Client: The target is a CENP-V/GFA domain-containing protein from Halomonadaceae: MKGECLCGEIKFEIEGELPNFYQCHCSLCRKATGSASNTATFVKADSFRWHSGQSKISTFQKPTGYRNDFCSVCGSLVPNQLRDTELVWVPAGLLNDETVSQISIHLHLSSSASWASESDGCVRLDGGPDSFESLNQVLQKPSR

The starting design is a 63-residue minibinder: GYSGMTPEEVKELIVELRKYESLDQALDVIQEIKEEMPNDPEMQAKLKELAIDTQFYVMFVRQ

In silico complex, binder last:
């Protein structure tokens, strides 16, 4: 299994079969991703190899120790080895190859953002919108 | 010194410490105990488990 950040500067590989993923809905994970959740897993360090770009990794750590490693060029969250362990945290979105792994657990559903559920009549497209105007029209709330 | 502490006493210390101190401070104490008790395989196994549990506490429990 190979993975890379958005700009491709940071590349890594995981040997063997991946575990399933968790999806965490807590506020820290929402702020870390700028989205509804963080989807990730843990692999053994013996299965994980960097191929390139480690020098481009920047770290932010809250005073509590909650940690984001990210690509300094593109901002993607990237893997990091948990200090003093043999576990590497892996964000699912960077993985290039198809996997049979699935989301097997949701964490902190009670902390989900109020906007994370779909509205009734939510528009569903298999691809991108026809234009910015068609997308923007769907995003506007009813005027009344 | 940490010499003479049982694995359970060490667990109680780390569980309390991680509620109030930073992750790095809790992990530093774990590392100090590892270095003070190098010839105690039960304690070494417990400290490895505690390092993982403390990371998970900060990631998923402590806000």
């Amino acid at each position: 299994m190979k993975g890379e950040c958005l700009c491709g500067e940071i590349k890594f590989e995981i040997e063997g079969e991946l575990p399933n993923f968790y999806q965490c809905h807590c506020s820290l994970c929402r702020k870390a991703t700028g989205s509804a959740s963080n989807t990730a897993t843990f692999v053994k360090a013996d299965s994980f190899r960097w191929h390139s770009g480690q020098s481009k990794i920047s770290t932010f750590q809250k005073p509590t120790g909650y940690r984001n490693d990210f690509c300094s060029v593109c901002g993607s969250l990237v893997p990091n080895q948990l200090r003093d362990t043999e576990l590497v945290w892996v964000p699912a979105g960077l993985l290039n190859d198809e996997t049979v792994s699935q989301i097997s657990i949701h964490l902190h559903l009670s902390s989900s953002a109020s906007w994370a559920s779909e509205s009734d009549g939510c528009v569903r497209l298999d691809g991108g919108p026809d234009s910015f105007e068609s997308l923007n029209q769907v995003l506007q709330k009813p005027s009344r | 010194g940490y010499s003479g502490m049982t694995p359970e006493e060490v667990k109680e210390l780390i569980v309390e410490l991680r509620k109030y101190e930073s992750l790095d401070q809790a992990l530093d104490v774990i590392q100090e105990i590892k270095e003070e008790m190098p010839n105690d395989p039960e304690m070494q196994a417990k400290l490895k488990e505690l390092a993982i549990d403390t990371q998970f506490y900060v990631m998923f429990v402590r806000q």

Where do they meet?

Consultant: The binder's second helix sits by target Thr64, Gly65 and Arg83. Its third helix covers a hydrophobic patch including target Tyr22, Phe42, Leu82, Leu87 and Leu107, and its tail reaches target Leu28. All structures and outcomes here are computed, not measured.

Client: The starting design is the current lead, and the first trial makes S22N, L23A and I52V. Ser22 grazes target Pro63 and Thr64, Leu23 has a backbone hydrogen bond to Thr64 and rests on Gly65, and Ile52 contacts target Thr85 and Leu87. What happens?

Consultant: Predicted affinity is about unchanged, so the lead stays. Asn22 meets target Thr64, Ala23 keeps the backbone bond, and Val52 keeps both partners. Smaller aliphatic side chains seem tolerable at binder positions 23 and 52.

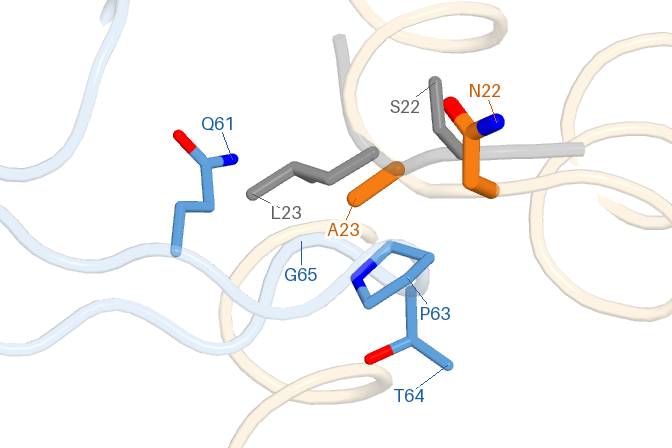
L23A and S22N near target Pro63, Thr64 and Gly65, with old side chains gray, new ones orange and target residues blue. In every panel, a dashed line is a polar contact in that particular model; the text counts only contacts that most of the models share.

Client: What about L23K, L27I and F60M? Binder Leu23 lies by target Thr64 and Leu27 against target Arg83. Phe60 contacts target Tyr22, Phe42 and Leu107, and its backbone bonds to His108.

Consultant: Predicted affinity falls sharply, and no reliable pose emerges. Methionine may fill that aromatic patch less well than a ring, but any of the edits could be responsible.

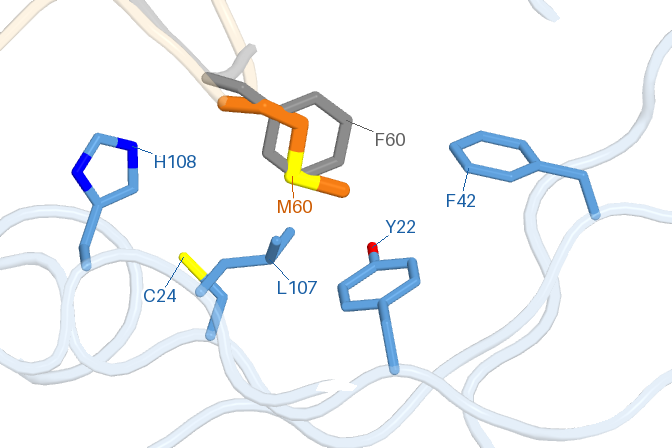
F60M among target Tyr22, Phe42, Leu107 and His108.

Client: And S22T, K48E and Q63N? Ser22 skims target Thr64, Lys48 has no consistent partner, and Gln63 rests on target Leu28.

Consultant: These are predicted to impair binding severely, leaving the binder's placement uncertain. The few contacts those residues had don't explain so large a loss.

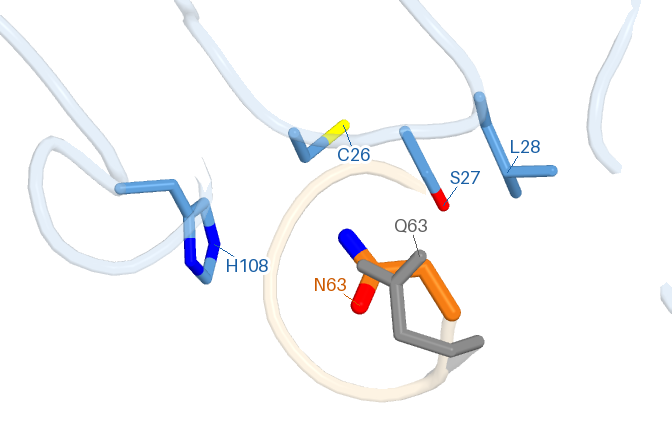
Q63N near target Cys26, Ser27 and Leu28.

Client: Next come L23N, I52Q and V58L. Leu23 and Val58 both touch target Gly65, while Ile52 touches target Thr85 and Leu87.

Consultant: The set is predicted to weaken binding. Asn23 keeps the backbone bond and Leu58 spreads over target Thr64, Gly65 and Tyr66, but Gln52 loses target Leu87. A polar amide may suit that leucine poorly, though its effect isn't isolated.

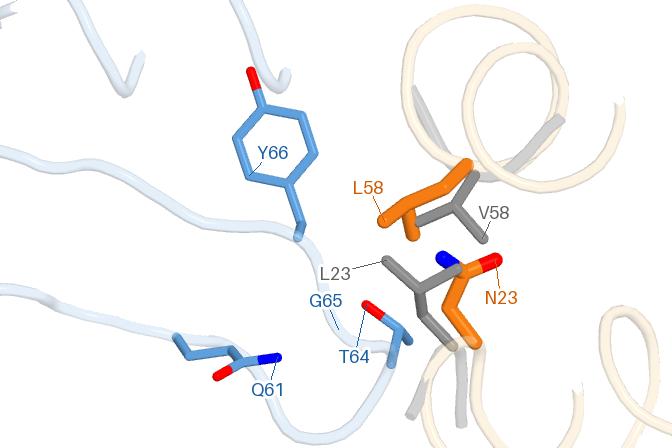
V58L and L23N beside target Thr64, Gly65 and Tyr66.

Client: How do S22N, L23E and L27E fare? Ser22 and Leu23 adjoin target Thr64, and Leu27 leans on target Arg83.

Consultant: Predicted affinity drops steeply, with no dependable pose. Glutamate near arginine sounds attractive, but arginine also has a long nonpolar stem, which leucine probably covers better.

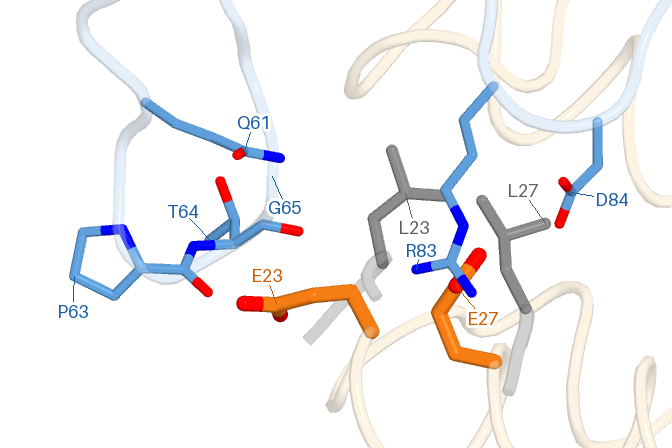
L23E and L27E, laid onto the earlier design's pose, near target Thr64, Gly65 and Arg83.

Client: Consider Q55E and R62I. Gln55 contacts target Leu82 and hydrogen-bonds to the backbone of Arg83, while Arg62 lies on target Thr64.

Consultant: The pair is predicted to diminish binding. Both new residues keep the old contacts, so those offer no explanation. Adding negative charge near target Asp84 and Glu86 might be the cost.

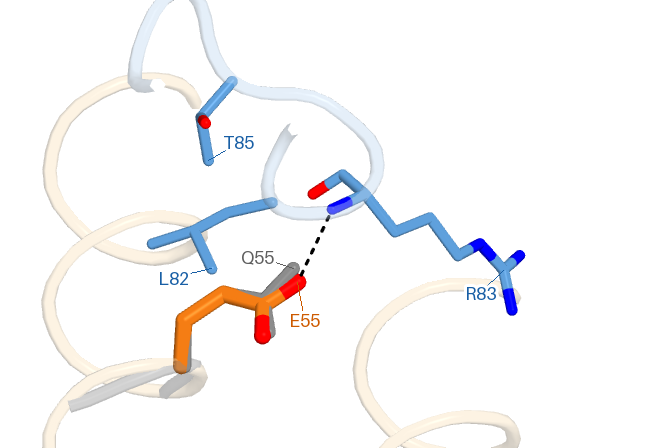
Q55E beside target Leu82, Arg83 and Thr85.

Client: What of D24E with L27A? Asp24 forms a salt bridge with target Arg83, and Leu27 presses on the same arginine.

Consultant: They are predicted to weaken binding greatly, and the complex can't be modelled with confidence. Glutamate keeps the charge but reaches farther, and alanine offers little surface, so both holds on the arginine may suffer.

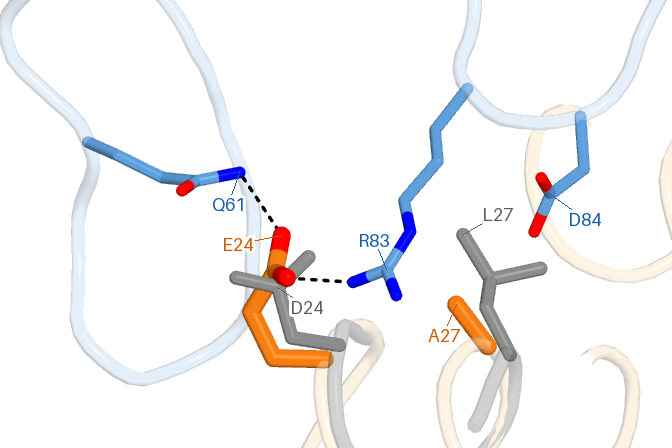
D24E and L27A near target Gln61, Arg83 and Asp84.

Client: And D24Y, L27A and I52L? Asp24 and Leu27 engage target Arg83, and Ile52 sits on target Thr85 and Leu87.

Consultant: Again predicted affinity falls a long way, without a trustworthy pose. Tyrosine cannot form the salt bridge, although L27A, shared with the previous trial, could account for both results.

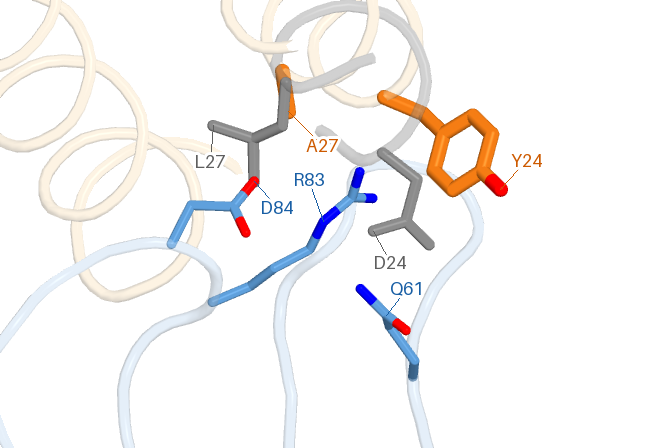
D24Y and L27A, laid onto the earlier design's pose, near target Gln61, Arg83 and Asp84.

Client: Now take L27N and M59F. Leu27 covers target Arg83, and Met59 touches target Phe42.

Consultant: This combination is predicted to impair binding heavily, and no pose is convincing. A rigid ring may not fit where flexible methionine does. However, every trial replacing binder Leu27 has fared similarly, so M59F may not be the cause.

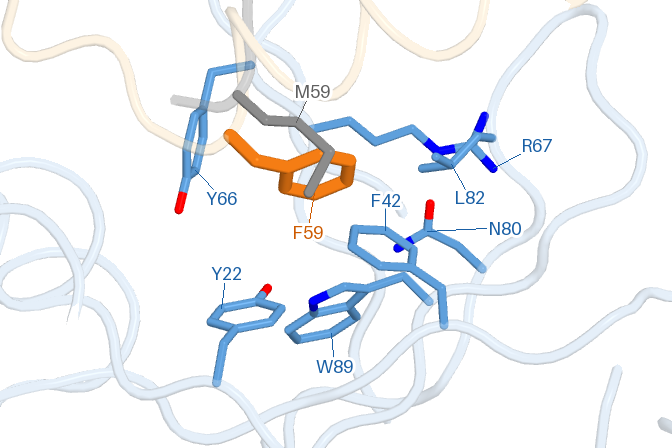
M59F among target Phe42, Tyr66, Leu82 and Trp89.

Client: What do F56L and Q63H do? Phe56 contacts target Phe42 and Leu87, and Gln63 contacts target Leu28.

Consultant: Predicted affinity holds roughly level, and the starting design remains the current lead. Leu56 keeps only target Phe42, His63 shifts to target Cys26, and binder Met59 gains target Trp89. Binder position 56 apparently doesn't require a ring.

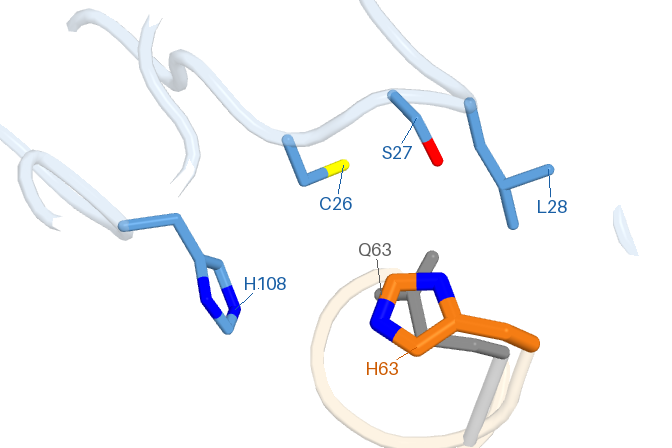
Q63H near target Cys26, Ser27 and Leu28.

Client: How about L27F, A51E and I52S? Leu27 meets target Arg83, Ala51 brushes target Asp84, and Ile52 meets target Thr85 and Leu87.

Consultant: Together they are predicted to diminish binding drastically, with no clear placement. Each is a plausible cause: phenylalanine may crowd the arginine, glutamate may repel the aspartate, and serine gives up nonpolar surface.

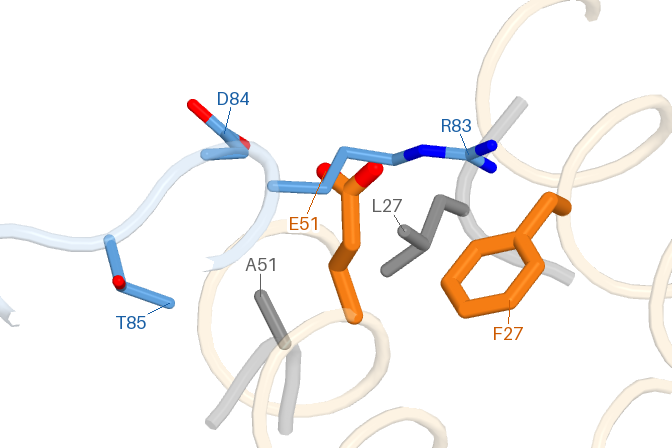
L27F and A51E beside target Arg83, Asp84 and Thr85.

Client: Then L23I and D24E? Leu23 bonds to the backbone of target Thr64, and Asp24 pairs with target Arg83.

Consultant: Conservative as they look, predicted affinity falls sharply and the pose is unresolved. Isoleucine's branch near the backbone might disturb the hydrogen bond, or glutamate might be too long for the salt bridge.

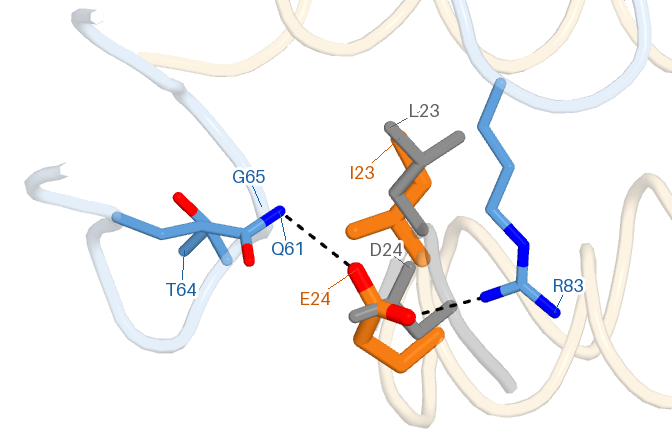
L23I and D24E near target Gln61, Thr64, Gly65 and Arg83.

Client: Next are Q31R, Q55N and F56M. Gln31 has no regular partner, Gln55 engages target Leu82 and the Arg83 backbone, and Phe56 contacts target Phe42 and Leu87.

Consultant: These are predicted to strengthen binding, and this design becomes the current lead. Arg31 forms a salt bridge with target Asp84, Asn55 keeps glutamine's contacts with a shorter side chain, and Met56 retains target Phe42. Elsewhere, binder Asp24 bonds to target Gln61, Val58 reaches target Tyr66 and Met59 reaches target Trp89, while binder Asp28 and Gln63 lose their contacts. Those gains also appeared with Q55E and R62I, so the new salt bridge is a likelier explanation, though no variant isolates it.

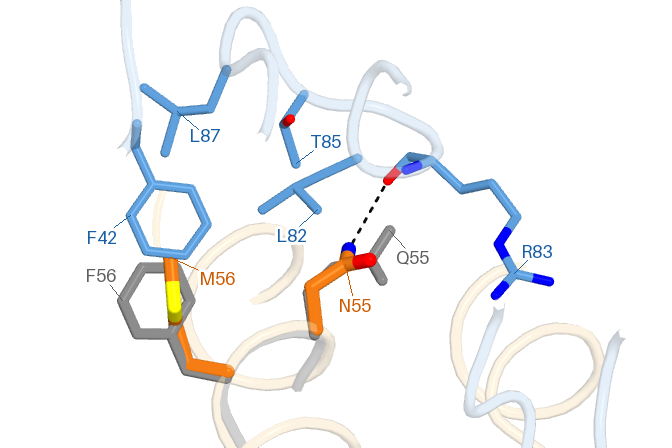
Q55N and F56M near target Phe42, Leu82, Arg83 and Leu87.

Client: On that lead, what about L23I, R31K and M59A? Leu23 now touches target Arg83 as well as Thr64, Arg31 pairs with target Asp84, and Met59 contacts target Phe42, Leu82 and Trp89.

Consultant: Predicted affinity falls steeply, and no credible pose remains. Alanine probably leaves a gap in the hydrophobic patch, but lysine may also pair less well, and L23I featured in an earlier large loss.

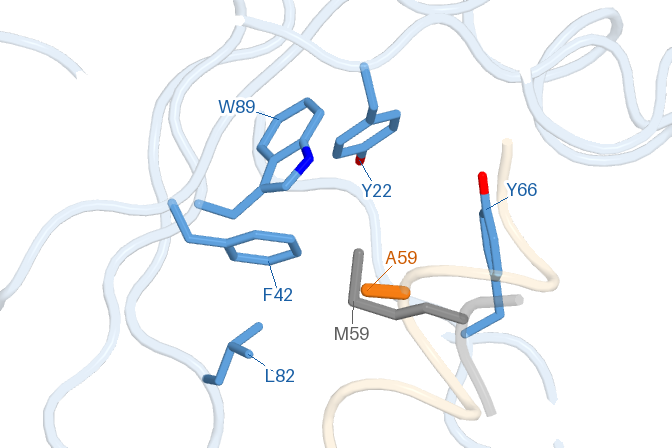
M59A, laid onto the earlier design's pose, among target Phe42, Leu82 and Trp89.

Client: And N55Q, M56V and V58F? Asn55 holds target Leu82 and the Arg83 backbone, Met56 touches target Phe42, and Val58 lies on target Gly65 and Tyr66.

Consultant: The trio is predicted to weaken binding greatly. Gln55 keeps its contacts, but Val56 has no steady partner and Phe58 only grazes target Thr64. Binder Met59 loses target Trp89, and Arg62 loses target Thr64. Valine seems too short at 56 and phenylalanine too bulky at 58. Salt bridges gained from binder Asp28 to target Arg83 and binder Lys48 to target Glu86 don't compensate.

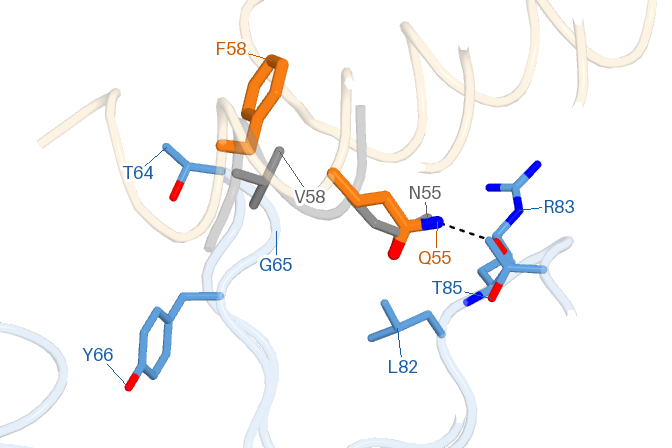
N55Q and V58F near target Thr64, Gly65, Tyr66, Leu82 and Arg83.

Client: What about E49Q and T54A? Neither Glu49 nor Thr54 contacts the target consistently.

Consultant: Predicted affinity rises, making this the current lead. Neither new residue has a steady contact either, so the reason is unclear. Alanine may stabilize the binder's third helix, and removing a negative charge may help near the target's acidic loop.

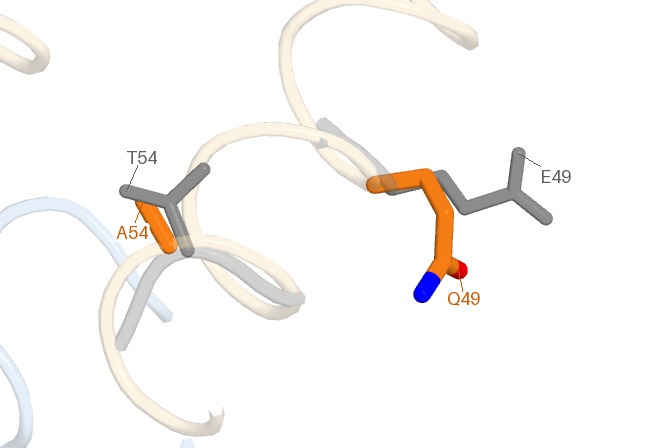
E49Q and T54A, with no target residue close enough to be drawn.

Client: From there, A51Y and Q63N? Ala51 now rests on target Asp84, and Gln63 skims target Ser27 and Leu28.

Consultant: They are predicted to impair binding severely, so the lead stands. Tyr51 still contacts target Asp84, Asn63 brushes target Cys26 and Leu28, and binder Asp24 loses its bond to target Gln61. Tyrosine may crowd the loop, but both trials with Q63N fare badly, so the cause is unsettled.

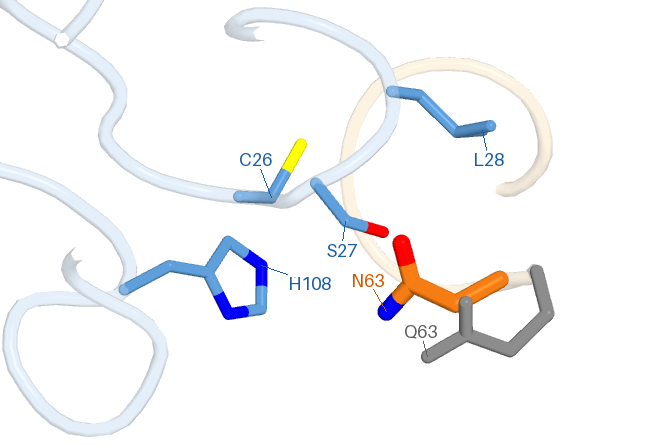
Q63N near target Cys26, Ser27 and Leu28.

Client: Which design is best overall?

Consultant: The one carrying Q31R, E49Q, T54A, Q55N and F56M. Its modelled interface is confident, and its predicted affinity is far above the start's. Its sequence is: GYSGMTPEEVKELIVELRKYESLDQALDVIREIKEEMPNDPEMQAKLKQLAIDANMYVMFVRQ

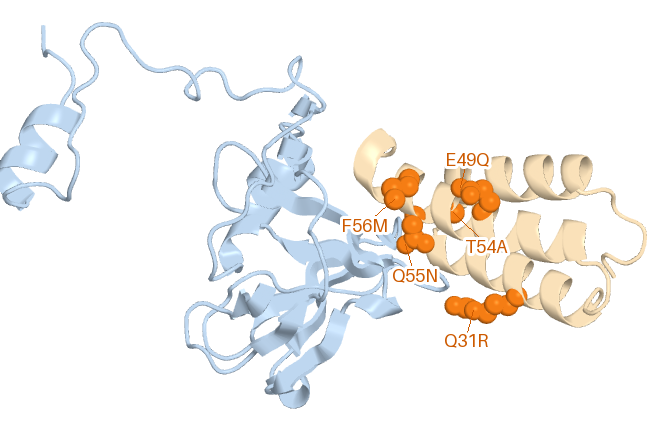
The final complex, with the target pale blue, the binder pale orange and side chains that differ from the start as orange spheres.

Client: So what does this target want from a binder?

Consultant: The predictions favor a close fit around the target's Arg83 and Asp84 loop. On the binder, that means Asp24 and Arg31 for complementary charge, Leu27 for nonpolar cover, a small Ala51, and Asn55 bonding to the loop's backbone. Lys48 also pairs with target Glu86, and Leu23 makes a backbone bond to target Thr64.

For the hydrophobic patch, they favor Met56 and Met59 against target Phe42, an aromatic Phe60 by target Tyr22 and Leu107, and isoleucine or valine at binder position 52 against target Leu87. A compact Val58 suits target Gly65 and Tyr66.

They argue against replacing binder Asp24, Leu27 or Met59, against charge or isoleucine at 23, polar groups at 52, bulk at 51 or 58 and asparagine at 63, and against added acids near the target's acidic loop. Every trial combines edits, so each of these preferences remains an inference.